Student: What is the target, and where does the binder sit on it?

Tutor: It is a bacteriocin of the lactococcin 972 family. The binder, a nanobody, is modelled against a patch of strands and neighbouring loops. Every structure and binding outcome we discuss is computed rather than measured.

Student: The target sequence is: MKIKTLVAAAVVGVAALMPSASQAATAATGGFYWSPDGGAQSASLNDPRSGHCYTLRGTHPPFYAMNATDRTARYYSSAGCSGYRGSVAPGMSGNVTRYVKFG

The starting nanobody, numbered sequentially rather than by an antibody scheme, is: QVQLQESGGGSVQPGGSLTLSCAASGYTSSIIATGWFRQAPGKENEGVAAIVRPRDRTTYADSVKGRFTISRDNAKDTVYLRMNSLKPEDTAIYYCASFVLLAPGTLPKEYWGQGTQVTVSS

Predicted complex (target, then binder):
């Protein structure tokens, strides 16, 4: 009962024709950007998979990051995304740890 | 460079509606995301809604879902926030902000508008 298969949004558009039960395969739309070395160069994840734990490359965590995706970026203290530390909402920037999950 | 100008703020009674506009100028084709944010007196800045390119996917804070709608008019380089069923707790200065990616491999630049006041009081 916790899964709303038709999530009201899926019923109102073309998305209603897609599998509504799958959450593991969906991806965010947009880019997530961070400063791997503390300078002006960026690294990015494009259309990152929801629920997947990313390990951000770089030499200077915490990283300044900018979330230009449509999903909240949650960051964690440990590999595999355990030890929740905080989040960066869509359209926001902030300092993140090395381990990030979208969803 | 990108410049953002908000408009459409004002005073309304609870249950009323307002539409905010965020007009963008400059390198507007390089905008990759635009969001609306608000700050009430004594509170931290709060994300309200965002629209993300290239597919104009939208997202909303839980406190405004079902009441607020963000949209973009490409012809006018303007992002709108239509606010319905306004409550006193929606009273705040509302800001739009955009991420602009001018060159591959660089961090986006962040540009903010000056803000527009929304007041909801009986």
């Amino acid at each position: 009962m916790k899964i709303k298969t038709l999530v009201a949004a899926a019923v109102v558009g073309v998305a209603a024709l897609m599998p509504s039960a799958s959450q593991a395969a969906t991806a965010a739309t947009g880019g997530f950007y961070w400063s791997p070395d503390g300078g002006a160069q960026s690294a990015s994840l494009n259309d990152p998979r929801s629920g997947h734990c990313y390990t951000l490359r770089g030499t200077h965590p915490p990283f300044y990051a900018m979330n230009a995706t449509d999903r909240t970026a949650r960051y964690y203290s440990s590999a595999g995304c355990s030890g929740y530390r905080g989040s960066v909402a869509p359209g926001m920037s902030g300092n993140v740890t090395r381990y990030v999950k979208f969803g | 460079q990108v410049q953002l100008q908000e408009s459409g703020g004002g005073s309304v009674q609870p249950g009323g509606s307002l539409t905010l506009s965020c007009a963008a100028s400059g390198y507007t084709s390089s905008i990759i995301a635009t969001g609306w944010f608000r700050q009430a007196p004594g509170k931290e800045n709060e994300g309200v809604a965002a629209i993300v390119r290239p597919r104009d996917r939208t997202t909303y804070a839980d406190s405004v879902k079902g009441r607020f709608t963000i949209s973009r008019d490409n012809a006018k380089d303007t992002v709108y926030l239509r606010m319905n069923s306004l409550k006193p707790e929606d009273t705040a200065i509302y800001y739009c902000a955009s991420f602009v990616l001018l060159a591959p491999g660089t961090l986006p630049k962040e540009y903010w508008g000056q803000g527009t006041q929304v007041t909801v009081s009986s």

Is the V52N variant a poorer binder than this starting design?

Tutor: Yes, it is predicted to be far poorer. In the binder's CDR2, V52 rests against target A68, T69 and D70, and with asparagine no reliable pose emerges. A polar amide probably suits this spot less well than valine's nonpolar branches.

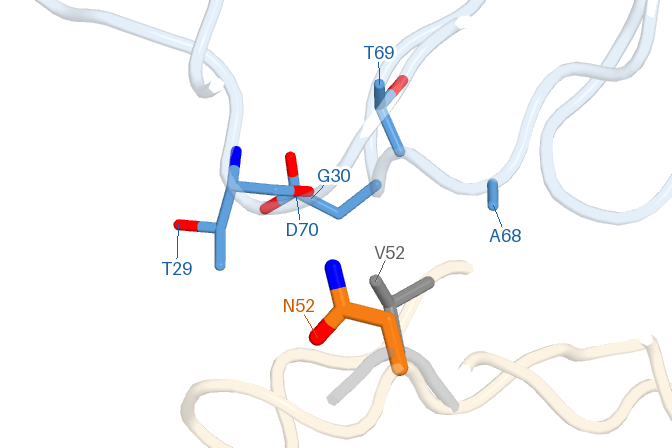
V52N is laid onto the earlier pose, with the old side chain gray, the new one orange, and target residues including A68, T69 and D70 blue. Only one of the repeated predictions is pictured each time, with dashes for its possible hydrogen bonds; some don't hold up in repeat predictions, and the text doesn't count them.

Student: Were the binder to carry V52A, how would it fare?

Tutor: Likely far worse than the start, again with no dependable pose. Alanine is nonpolar but lacks valine's two methyl branches, which suggests that filling the space beside target A68 matters too.

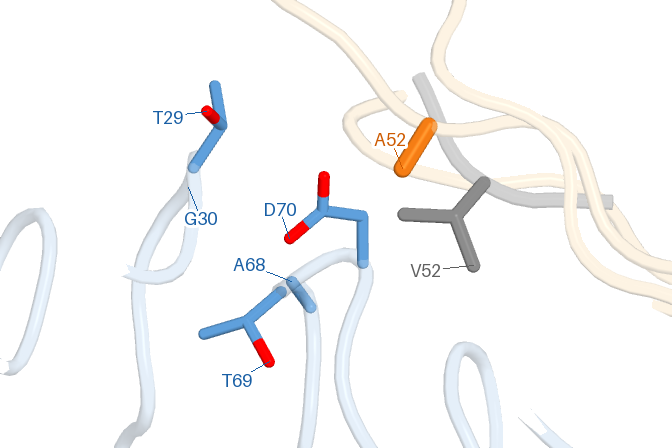
V52A is shown near target A68, T69 and D70.

Student: How does G105R affect the thermodynamic favourability of binding?

Tutor: It is predicted to be about unchanged, so the start remains the current lead. G105, in the binder's CDR3, makes a backbone-to-backbone hydrogen bond with target S42, which arginine can also make. Another hydrogen bond to S42 and the contact of binder A50 with target P90 disappear at no evident cost.

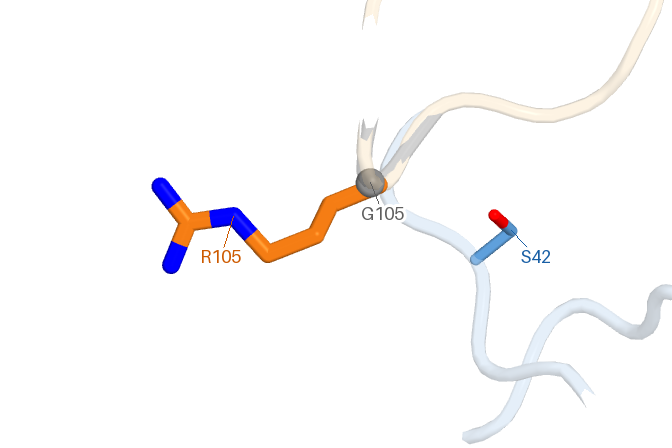
G105R is shown beside target S42, with the old binder laid onto the new pose.

Student: Can you tell me whether V52L damages the interface?

Tutor: Yes, binding likely suffers. Leucine still meets target A68, T69 and D70, and binder L107 gains target S35. However, binder A33, A50 and F99 lose their respective contacts with target A68, P90 and N67. The longer side chain may hold nearby surfaces apart.

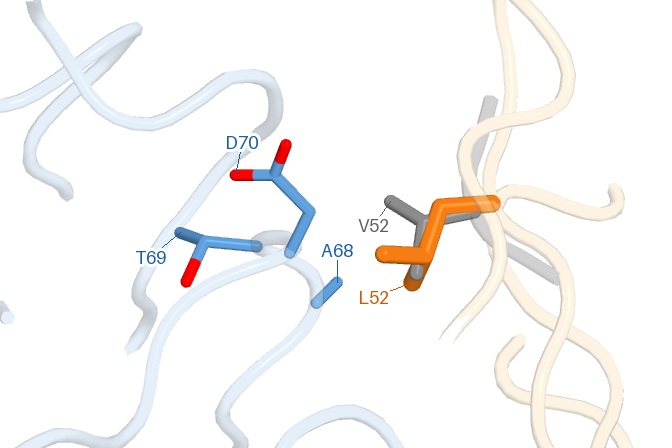
V52L is shown against target A68, T69 and D70, with the old binder laid onto the new pose.

Student: Does I32Y strengthen or weaken the complex?

Tutor: It is predicted to weaken it greatly. I32, in the binder's CDR1, lies against target Y33 and A68, whereas the tyrosine variant cannot be placed with confidence. Its large, rigid ring may not fit where isoleucine does.

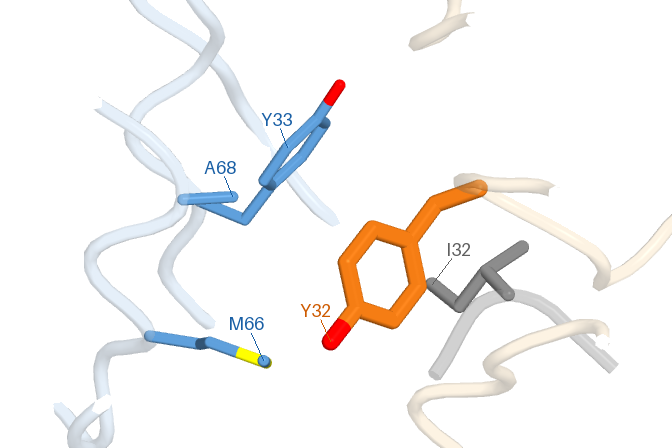
I32Y is shown near target Y33, M66 and A68.

Student: Is the L107D variant a poorer binder than the current lead?

Tutor: Yes, far poorer in the predictions, with no trustworthy pose. L107, in the binder's CDR3, nestles against target Y33, W34, S42 and M66. Aspartate would bring a charge into this largely aromatic and nonpolar patch, probably giving up water with little in return.

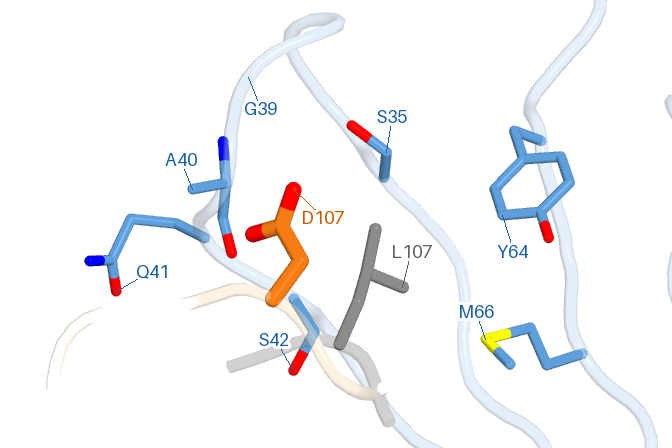
L107D is laid onto the earlier pose, near target S35, S42, Y64 and M66.

Student: Were the binder to carry G105A and P108G together, how would it fare?

Tutor: Likely far worse, and no convincing complex emerges. In the current lead, G105 hydrogen-bonds to target S42, while P108 leans on target Y33 and M66. Replacing proline removes that packing surface and may loosen CDR3, but neither substitution is tested alone, so the blame cannot be assigned.

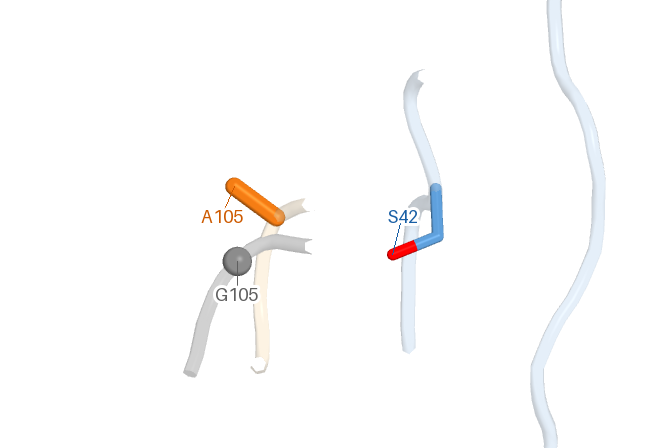
G105A is shown beside target S42.

Student: What does G105Y do to the favourability of binding?

Tutor: The computed favourability stays about the same. Like arginine, tyrosine keeps the backbone-to-backbone bond with target S42 and drops the other bond to it. The ring finds no steady partner, and the start is still the current lead.

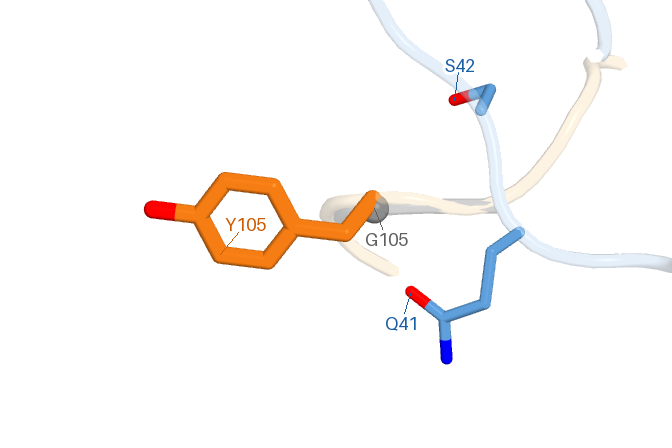
G105Y is shown near target Q41 and S42.

Student: Can you tell me whether F99W with T106I damages the interface?

Tutor: No, the pair likely benefits binding, and both CDR3 substitutions enter the current lead. Binder F99 touches target M66, N67, A68, G91 and M92, whereas W99 keeps only M66. The backbone hydrogen bond from binder T106 to target S42 gives way to I106 just brushing target A40 and S42.

The pose also shifts. Binder A50 trades target P90 for G91, while binder V52 gains target P90 and binder P54 gains target T29. Binder A33 loses target A68, and binder F37 loses target G91. The substituted residues' own contacts don't explain the gain, so the new seating may be responsible, and neither substitution can take sole credit.

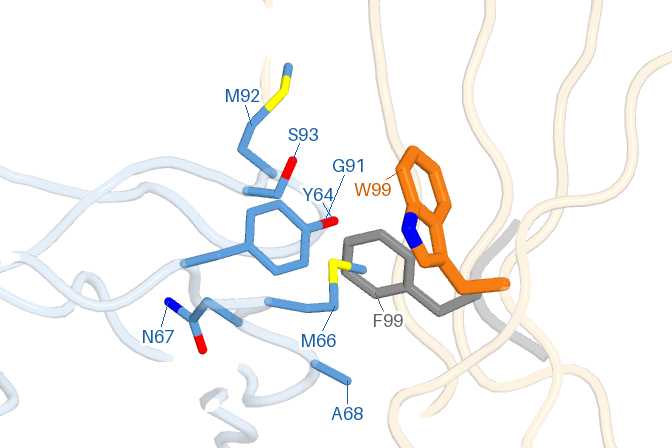
F99W is shown among target Y64, M66, N67, A68, G91, M92 and S93.

Student: Does combining G105L and L107I strengthen or weaken the complex?

Tutor: It is expected to weaken it severely, leaving no reliable pose. In the current lead, G105 still bonds to target S42. Binder L107 contacts target Y33, W34, S35, A40, S42 and Y64, with a backbone hydrogen bond to A40. Isoleucine branches closer to the backbone and might spoil that fit, though leucine at 105 could also be responsible.

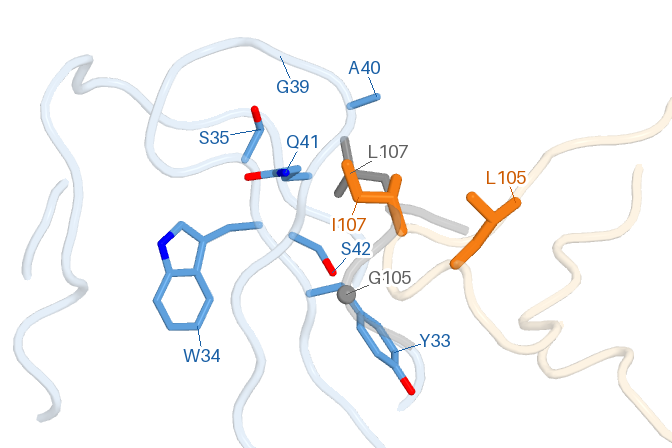
L107I and G105L are laid onto the earlier pose, near target Y33, W34, A40 and S42.

Student: Is the G105Q variant a poorer binder than the current lead?

Tutor: Yes, it is modelled as poorer. The backbone bond to target S42 survives, so the contacts don't explain the drop. Arginine and tyrosine are tolerated here in the starting design, but tolerance need not carry over to a shifted pose.

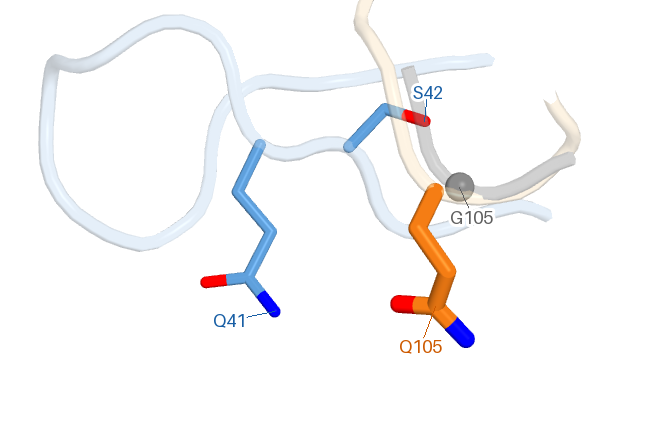
G105Q is shown near target Q41 and S42.

Student: Were the binder to carry L107F, how would it fare?

Tutor: Likely better, and it joins the current lead. Phenylalanine keeps target Y33, W34, S42 and Y64 and the backbone bond to A40, while exchanging packing against S35 and A40 for A65. Binder W99 now also reaches target Y64 and S93, although binder E110 loses a hydrogen bond to Y64. A broad, flat ring plausibly fills this aromatic patch better than leucine.

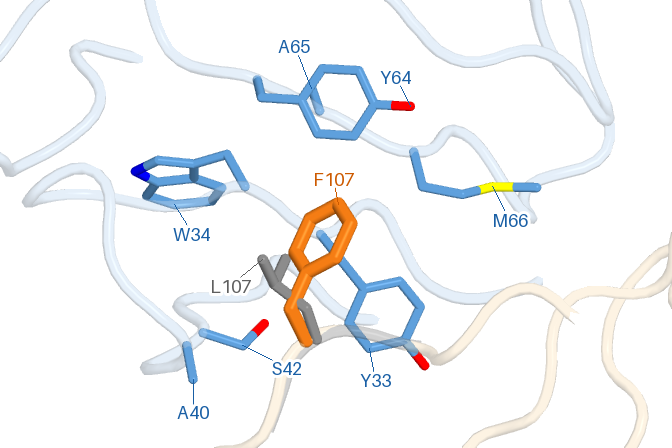
L107F is shown among target Y33, W34, A40, S42, Y64 and A65.

Student: How is the favourability of binding affected by V52K with I106V?

Tutor: It is predicted to fall sharply, with no credible pose. Binder V52 now sits against target A68 and P90, a nonpolar setting for a long, charged lysine. Binder I106 only grazes target A40 and S42, so V52K is the likelier cause, though the pair cannot prove it.

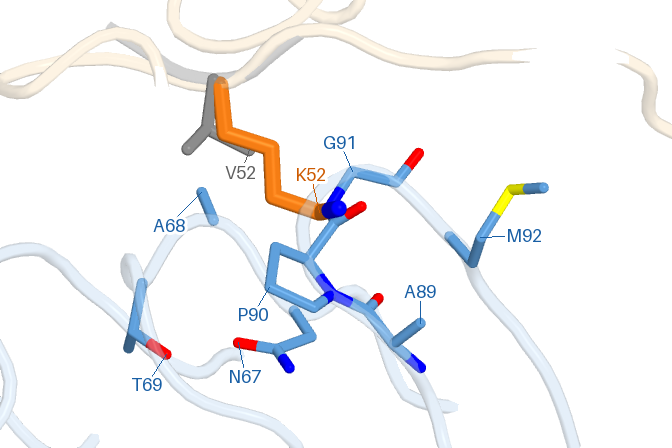
V52K is laid onto the earlier pose, near target A68, T69 and P90.

Student: Can you tell me whether F107V damages the interface?

Tutor: Yes, binding likely suffers badly, and the binder has no well-defined placement. Valine is hydrophobic, but probably too short to span target Y33, W34, Y64 and A65 as the ring does. This position seems to need reach as well as nonpolar character.

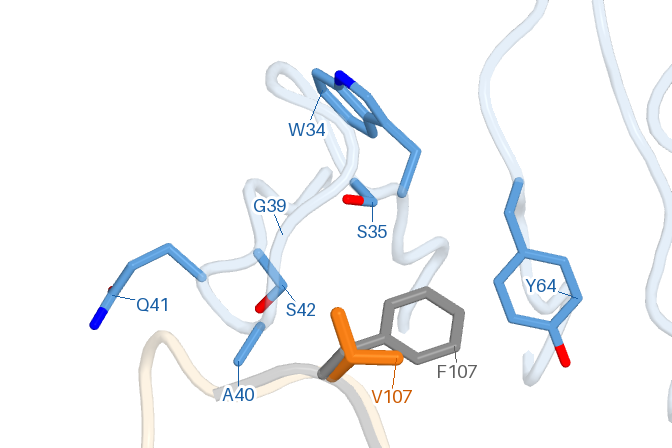
F107V is shown near target W34, A40, S42 and Y64.

Student: Does R55D strengthen or weaken the complex?

Tutor: It weakens the modelled complex. R55, in the binder's CDR2, hydrogen-bonds to target T29 and forms a salt bridge with target D70. Aspartate loses both and sets a negative charge against D70, so repulsion is a reasonable explanation. The pose shifts too: binder P54 leaves D70, and binder R57 comes near the similarly positive target R71.

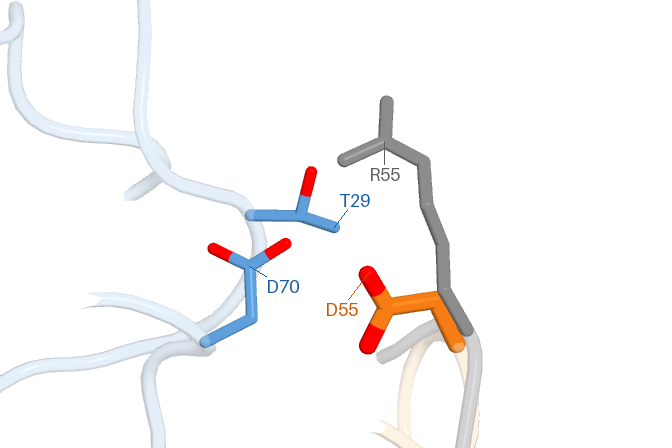
R55D is shown near target T29 and D70, with the old binder laid onto the new pose.

Student: Is the A50T variant a poorer binder than the current lead?

Tutor: No, it is predicted to be about equivalent, and it is not carried forward. This framework position keeps target G91 and M92, and threonine adds a hydrogen bond to the backbone of target P90. Meanwhile, binder T59 loses its own bond to P90 and its contact with M92, binder W99 loses target Y64, and binder R57 nears target R71. The gain and losses may cancel.

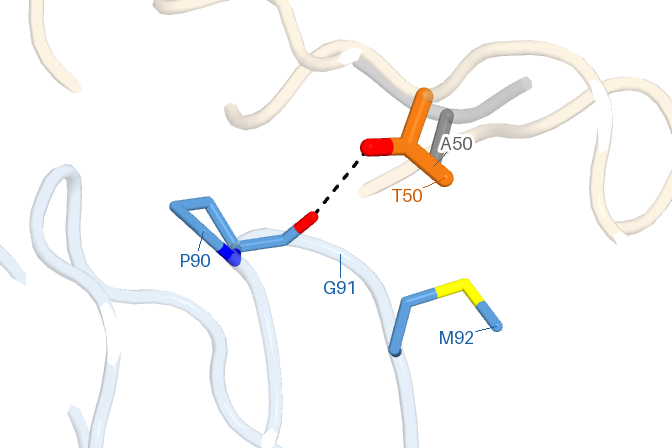
A50T is shown beside target P90, G91 and M92.

Student: Were the binder to carry E110R, how would it fare?

Tutor: Likely better, and it is kept. In the current lead, E110 of CDR3 has no persistent target contact, and arginine only skims target Y64 and S93. Removing an unpartnered negative charge from the interface's edge might help, but the contacts offer no clear explanation.

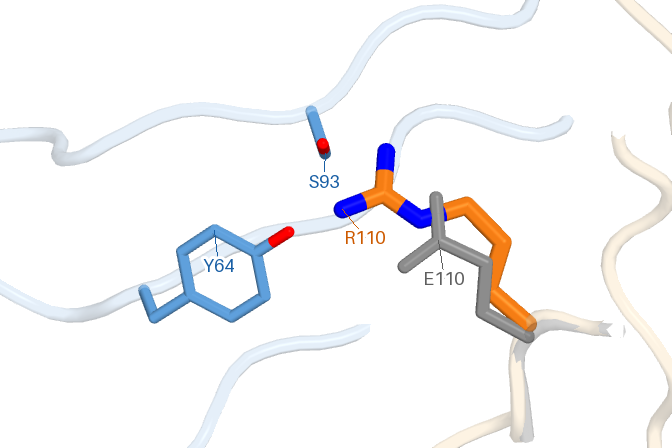
E110R is shown near target Y64 and S93.

Student: Which design comes out best overall?

Tutor: The one carrying F99W, T106I, L107F and E110R. It is predicted to bind far better than the start, with a confidently modelled interface. Its sequence is: QVQLQESGGGSVQPGGSLTLSCAASGYTSSIIATGWFRQAPGKENEGVAAIVRPRDRTTYADSVKGRFTISRDNAKDTVYLRMNSLKPEDTAIYYCASWVLLAPGIFPKRYWGQGTQVTVSS

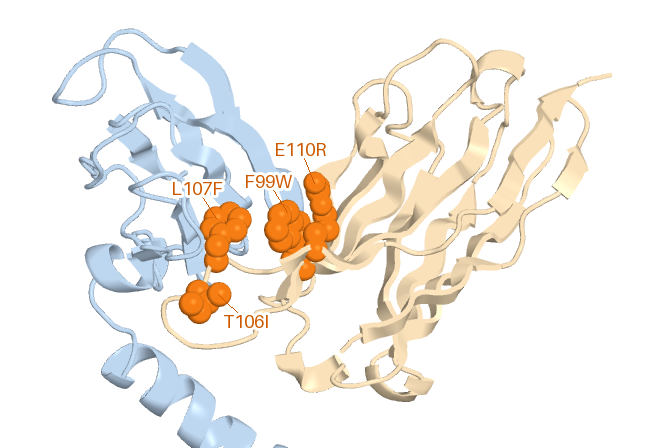
The whole final complex is shown with the target pale blue, the binder pale orange, and side chains that differ from the start as orange spheres.

Student: So what does this target want from a binder?

Tutor: The predictions favour a large hydrophobic residue at binder 107, with phenylalanine the best of those tried, against target Y33, W34 and Y64. Around it, binder I32, L101 and P108 cover target Y33, and binder W99 lies on target Y64, M66 and S93. The backbones of binder 105 and 107 hydrogen-bond to target S42 and A40 respectively. W99 is supported only together with I106, while arginine is preferred to glutamate at binder 110.

In CDR2, they favour compact valine at 52 against target A68 and P90, and arginine at 55 facing target D70. Binder R57 and T59 add hydrogen bonds to the target's backbone.

They argue against shrinking, lengthening or adding polarity to binder 52, and against tyrosine at 32, aspartate at 55, and aspartate or valine at 107. Glycine remains the safest choice at binder 105, where no replacement tried improves predicted binding.